Q: The target is a phosphatidylethanolamine-binding protein from Pseudomonadota: MTLAHRLSGLAPLLFCGIWAGAATAQDTFALTSPAIVSGGDLPSDLKCSRDGGDGLSPPLVWSTVPEGTQSLAVIMQHYPRGKIAGTDAPSQYWLLWNIPADTTAIPRGNPTSLGDEGADKDERFTGYTPPCSPRGARHEYTITLYALNAAPETLPSNDSLQVDWTTMTQAIGPLVISSSSFTFWN

The starting design is a 92-residue minibinder: KVTLERVQRRIEYAALYLANNPEAFAELAQEFIDAFKAAGGSEEDIAKLESLLQFLLKNKGKIKAIVKAAQEKGVDLSPSYGPEYRKLLEEQ

Co-folded model of the target and the binder:
Amino acid sequence: MTLAHRLSGLAPLLFCGIWAGAATAQDTFALTSPAIVSGGDLPSDLKCSRDGGDGLSPPLVWSTVPEGTQSLAVIMQHYPRGKIAGTDAPSQYWLLWNIPADTTAIPRGNPTSLGDEGADKDERFTGYTPPCSPRGARHEYTITLYALNAAPETLPSNDSLQVDWTTMTQAIGPLVISSSSFTFWN
Amino acid sequence: KVTLERVQRRIEYAALYLANNPEAFAELAQEFIDAFKAAGGSEEDIAKLESLLQFLLKNKGKIKAIVKAAQEKGVDLSPSYGPEYRKLLEEQ
């Protein structure tokens, strides 16, 4: 008699398991790379030429952008030793804006038809700089995708050496609806 | 904005990183030129890009040597090409 009431209490536990499974992050704005495991090491083929890779940009994919997105932007960055996030500018490795809002992926290999590019790490050219950390070092790099509620009108509609990390983040900061990032080591 | 400057940079950069695989370099460089054509690039500018590709292919041995020397010294060419590659490009 008392044992039968104890067994009928197990049915609700199975129902709770169904709800936990349904609470996935399927509706989040999420950036990933088919080639880079988040928090993992940079694959050898993506490494700089000194280290035997082709030094070309990684592939990026993301889930559906938030409602109200009018443009996308990408920043790849690294804070060298002695540089403090929130106080200092990081080293910039990729500054890309005016990506169309209906874009769902960036192909590997320095794609040429995608948005406008800012200054590279040395500010000599525009575009992507591959990570080339000192041998034996293990540095953290971050790639962030930003969903913006407008095209950043204070940035030029062309590649520009005048757009560094500070210029770009000041321009896009007020426009950000959401962002997603991942990190990797090199 | 597929500009002459952007595509020129793409081709120059690819020659360094694919120095050991000139067939892959030529294929990738042609993809960049084709994207420039599709974006409405002028015939004059297309000719400049095709001339750059042929120049880099003719100099593939020098480029390979430049990359090998940089690798041996632990020098990263990606941010600024380095002085030897910049000098080679000026010979065009």

How does it sit?

A: Every pose and effect here comes from structure prediction, with no binding measurements behind it. The binder's first helix lies across target loops. Its Arg6 and Arg10 form salt bridges with target Glu117, while its Arg9, Tyr13 and Tyr17 rest against the surface. A later binder loop, including Asp76 and Pro79, meets target Cys132, Pro130 and Asp122. Each step is judged against the parent, the best design so far.

Q: What's the effect of arginine 9 to methionine on binding?

A: Negative, and strongly so in the prediction. Binder Arg9 lies against target Phe125, whereas the methionine variant has no reliable placement. A positive side chain can interact favorably with an aromatic ring, which may be what methionine lacks.

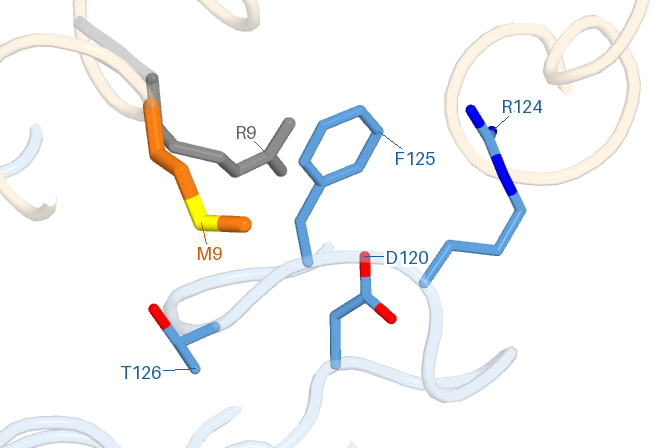
Arginine 9 to methionine, with the old side chain gray, the new one orange, and target residues including Phe125 and Thr126 blue. Each close-up shows one of several predicted models, with close polar atoms joined by dashes; the text follows the consensus of the predictions, so the two can differ.

Q: Is arginine 9 to leucine predicted to give weaker binding than the parent's?

A: Yes, much weaker binding is predicted. Leucine could in principle cover target Phe125, but no dependable pose emerges. Hydrophobic character alone appears insufficient here, and Arg9 stays.

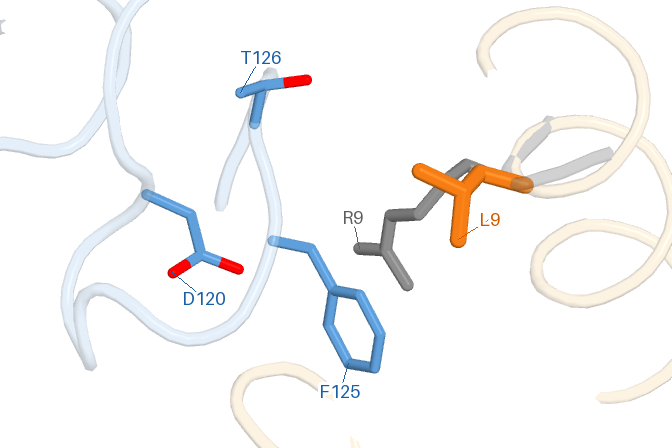
Arginine 9 to leucine, near target Asp120, Phe125 and Thr126.

Q: Is the binder worse after tyrosine 17 to lysine?

A: Yes, it is predicted to bind worse. Binder Tyr17 covers target Ser49, Asp54 and Gly55, and with lysine the docking becomes uncertain. A flat ring plausibly fits this loop better than a flexible, charged chain.

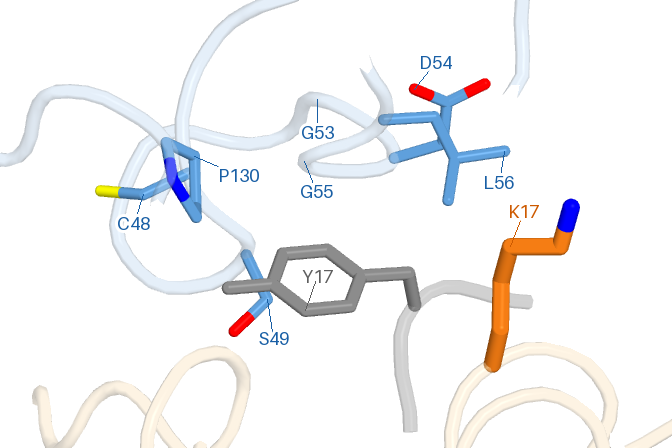
Tyrosine 17 to lysine, near target Ser49, Asp54 and Gly55.

Q: Quick check on arginine 10 to tyrosine: gain, loss, or wash?

A: A predicted loss. Besides pairing with target Glu117, binder Arg10 hydrogen-bonds to the target backbone at Asn110 and Pro111. The variant cannot be placed with confidence, perhaps because a rigid, neutral ring cannot reproduce those polar contacts.

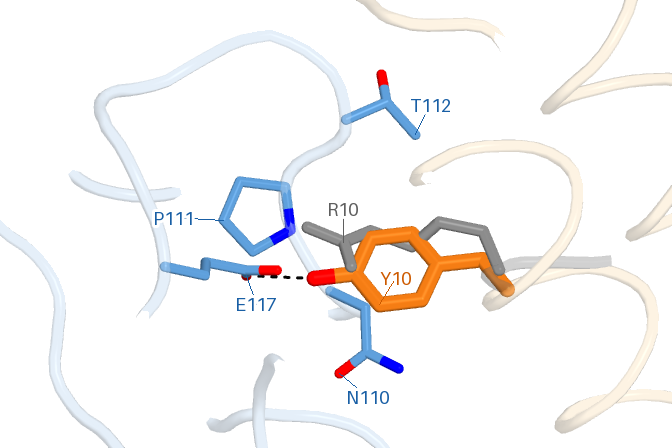
Arginine 10 to tyrosine, near target Asn110, Pro111 and Glu117.

Q: What does proline 79 to phenylalanine do for binding?

A: The computed effect is negative. Pro79, in the binder loop, touches target Asp122, and the variant has no trustworthy pose. Proline may hold the loop in shape, or phenylalanine may simply be too bulky.

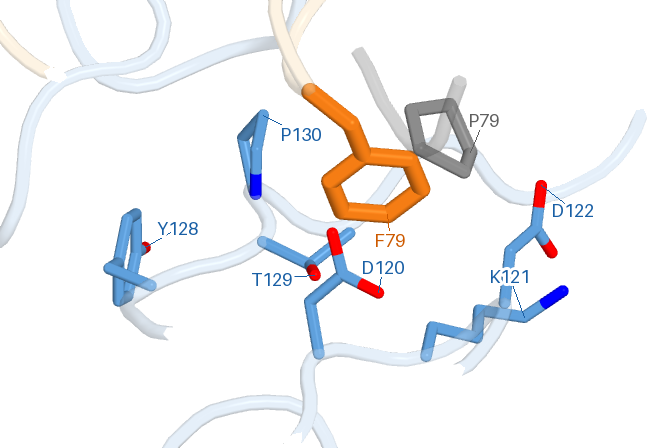
Proline 79 to phenylalanine, with the variant laid onto the parent's pose near target Lys121, Asp122 and Thr129.

Q: Is threonine 3 to asparagine expected to weaken binding?

A: No, far better binding is expected. Near the binder's N terminus, Thr3 only grazes target Asp159, while Asn3 hydrogen-bonds to it, probably helped by the amide's longer reach.

Elsewhere, binder Lys1 gains a salt bridge to target Asp116, and binder Arg6 moves a hydrogen bond from the backbone of target Thr112 to that of Pro111, which binder Arg10 releases. Binder Val7 meets target Thr112 as binder Phe32 leaves it. This variant becomes the parent.

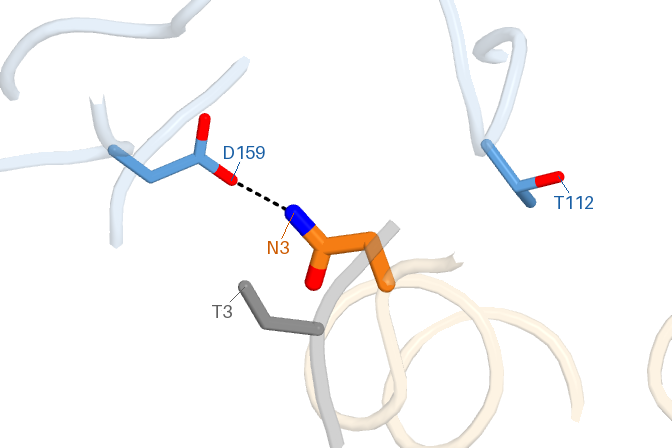
Threonine 3 to asparagine, near target Thr112 and Asp159.

Q: Does tyrosine 13 to serine make a worse binder than this parent?

A: Yes, a far worse one in the model. Binder Tyr13 contacts target Asp54 and Leu56 and hydrogen-bonds to the Asp54 backbone. Serine keeps no consistent contact, presumably being too short. New contacts from binder Tyr17 to target Gly55 and binder Phe32 to target Thr112 do not compensate.

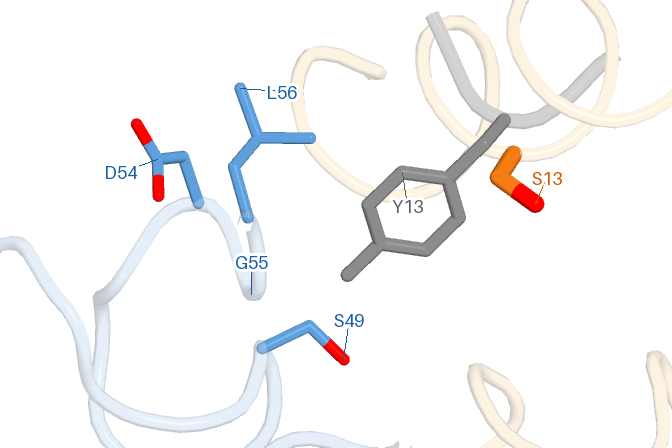
Tyrosine 13 to serine, near target Asp54, Gly55 and Leu56.

Q: Arginine 10 to lysine: gain, loss, or wash?

A: A predicted gain. In this parent, Arg10 hydrogen-bonds to the backbone of target Gly109 and touches target Thr112. Lysine keeps both interactions, and also lies against target Asn110 and bonds to its backbone. Its compact charged tip may suit this loop's carbonyls.

Binder Asn3 adds a backbone-to-backbone hydrogen bond with target Thr112, and binder Ser80 bonds to target Asp122, although binder Lys1 loses its salt bridge. Lys10 is carried forward with Asn3.

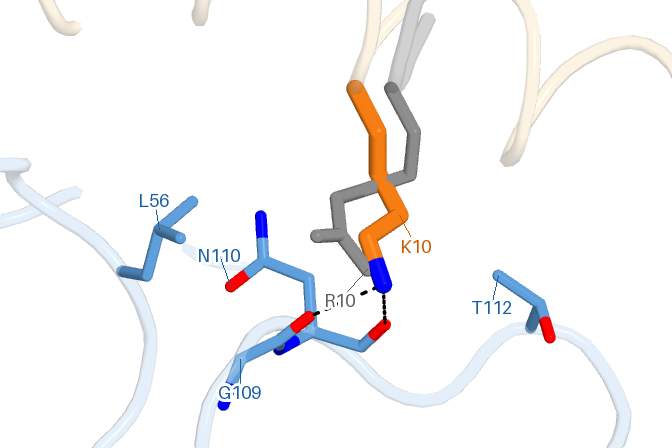
Arginine 10 to lysine, near target Gly109, Asn110 and Thr112.

Q: What's the effect of valine 75 to serine?

A: Positive, by prediction. Either side chain in this binder loop only brushes target Arg50, so local contacts do not explain it. Elsewhere, binder Val2, Leu16 and Tyr17 gain contacts with target Thr112, Ser49 and Gly52, respectively. Binder Asp76 loses touch with target Cys48, and binder Ser80 loses its bond to target Asp122. The benefit may be indirect, and Ser75 joins the parent.

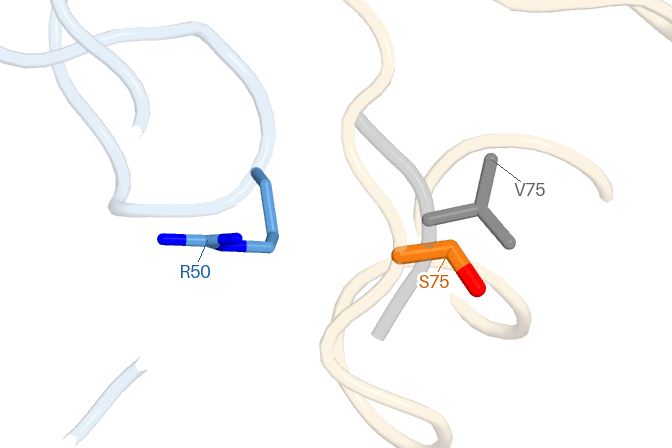
Valine 75 to serine, near target Arg50.

Q: Is weaker binding expected after arginine 86 to glutamine?

A: Yes, weaker binding is expected. Arg86, in the binder's fourth helix, lies against target Arg124 despite their like charges. Glutamine keeps the contact and adds a hydrogen bond. That looks favorable, so the local chemistry leaves the result unexplained, though binder Val2 does lose contact with target Thr112.

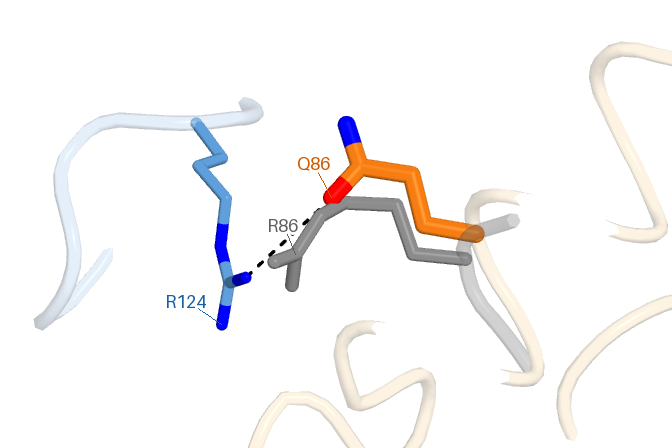
Arginine 86 to glutamine, near target Arg124.

Q: Is the binder worse after aspartate 76 to isoleucine?

A: Yes, it is modelled as binding far worse. Binder Asp76 sits against target Cys132, and the replacement leaves no convincing pose. A branched, nonpolar side chain may disturb a loop shape that aspartate supports.

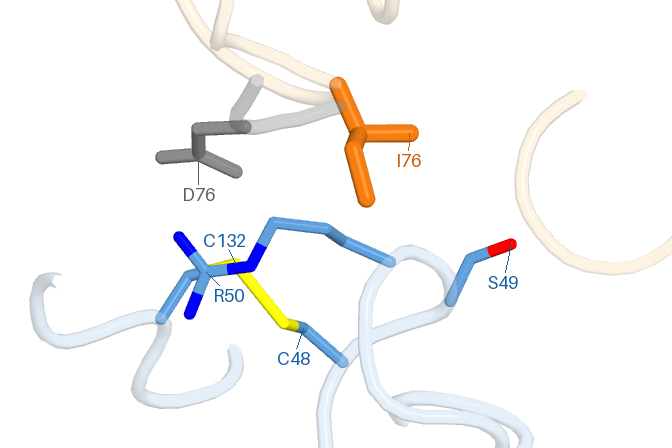
Aspartate 76 to isoleucine, near target Cys48, Arg50 and Cys132.

Q: Gain, loss, or wash for tyrosine 17 to glutamate?

A: A large predicted loss. The parent's Tyr17 spans target Gly52, Gly53 and Asp54. Glutamate instead bonds to the backbone of target Ser49 and touches Gly55, and the binder shifts. Its Lys10 gains a salt bridge with target Glu117, but its Val2 and Asn3 lose their contacts with target Thr112. Since both charges fare worse at position 17, the ring probably matters.

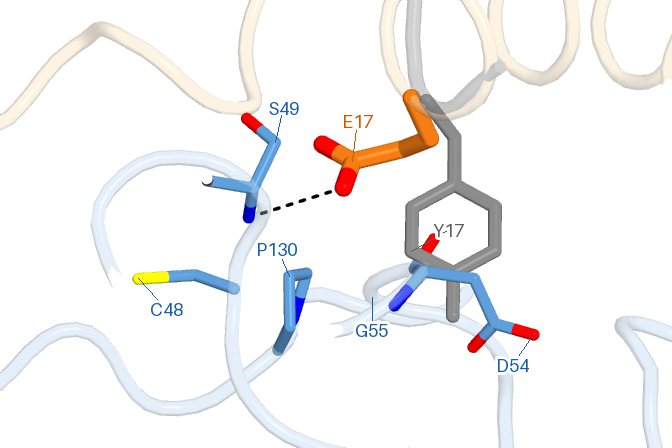
Tyrosine 17 to glutamate, with the parent laid onto the new pose near target Ser49, Asp54 and Gly55.

Q: What's the effect of valine 7 to tyrosine?

A: Sharply negative, as computed. Val7, on the binder's first helix, fits against target Thr112, while the variant's placement is unreliable. The much larger ring may crowd a spot that several binder residues share.

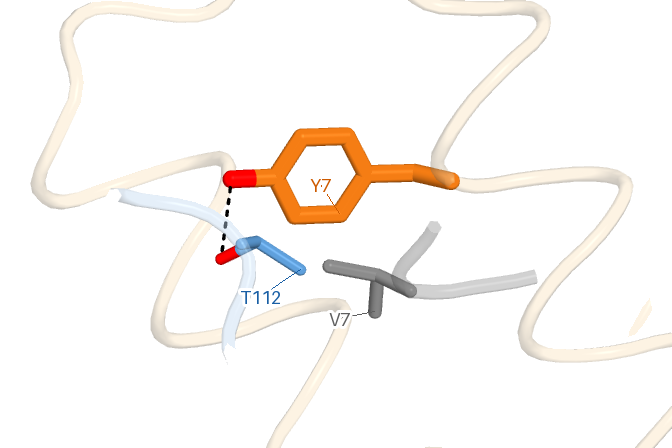
Valine 7 to tyrosine, near target Thr112.

Q: Would the arginine 86 to aspartate variant be expected to bind less well than the parent?

A: Yes, far weaker binding is expected. Aspartate turns the like-charge contact with target Arg124 into a salt bridge, but the binder moves. Its Tyr13, Leu16 and Tyr17 lose contact with target Leu56, Ser49 and Gly52, respectively. One attractive pair apparently cannot repay the disruption along the first helix.

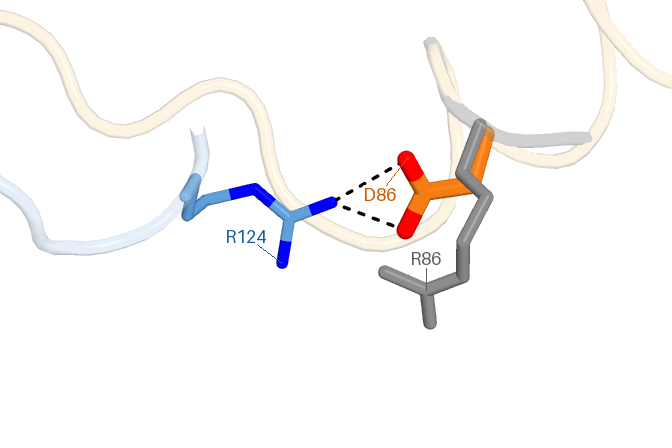
Arginine 86 to aspartate, with the parent laid onto the new pose near target Arg124.

Q: Is it a worse binder after tyrosine 13 to isoleucine?

A: Yes, predicted binding is much worse. Binder Tyr13 rests on target Leu56, whereas isoleucine meets target Phe125 in an altered pose. Binder Arg6 and Lys10 find new backbone partners, and binder Val2 and Asn3 lose their contacts with target Thr112. Together with the serine result, this suggests the position needs tyrosine's reach and shape.

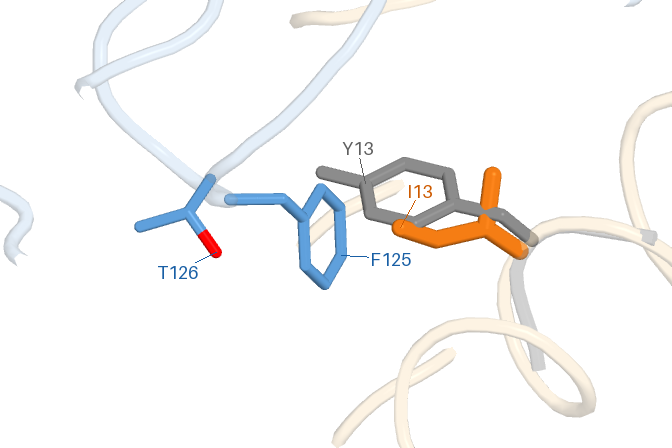
Tyrosine 13 to isoleucine, with the parent laid onto the new pose near target Phe125 and Thr126.

Q: Which design ranks highest overall?

A: The one combining threonine 3 to asparagine, arginine 10 to lysine and valine 75 to serine: KVNLERVQRKIEYAALYLANNPEAFAELAQEFIDAFKAAGGSEEDIAKLESLLQFLLKNKGKIKAIVKAAQEKGSDLSPSYGPEYRKLLEEQ

It ranks far above the start, and its interface is predicted with confidence.

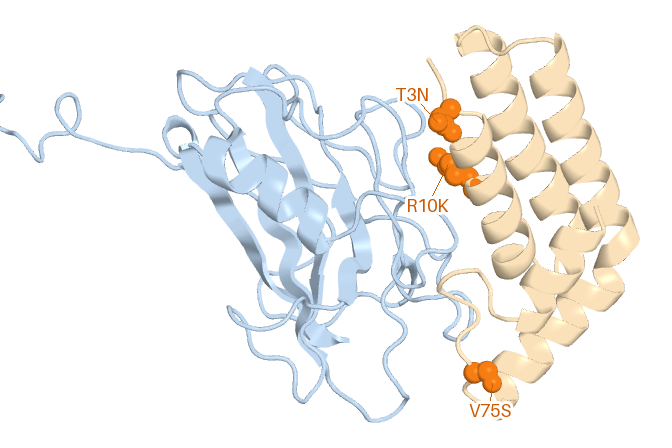
The final complex, with the target pale blue, the binder pale orange, and side chains that differ from the start as orange spheres.

Q: What does this target want from a binder?

A: The predictions favor hydrogen-bond donors facing its loop backbones and acidic residues: binder Asn3 at target Asp159, and binder Lys10 at target Gly109 and Asn110. Binder Arg6 bridges to target Glu117 and Asp159, though no replacement tests it. Along the first helix, they favor a compact Val7 against target Thr112, Arg9 against target Phe125, and tyrosines at 13 and 17 over the target stretch from Gly52 to Leu56. Farther along the binder, they prefer Ser75, Asp76, Pro79 and Arg86.

They disfavor tyrosine at binder positions 7 and 10, methionine or leucine at 9, giving up the ring at 13 or 17, and bulky hydrophobic residues at 76 and 79. They also caution against judging a charge pair in isolation, since both replacements that remove the like-charge contact with target Arg124 lower predicted binding.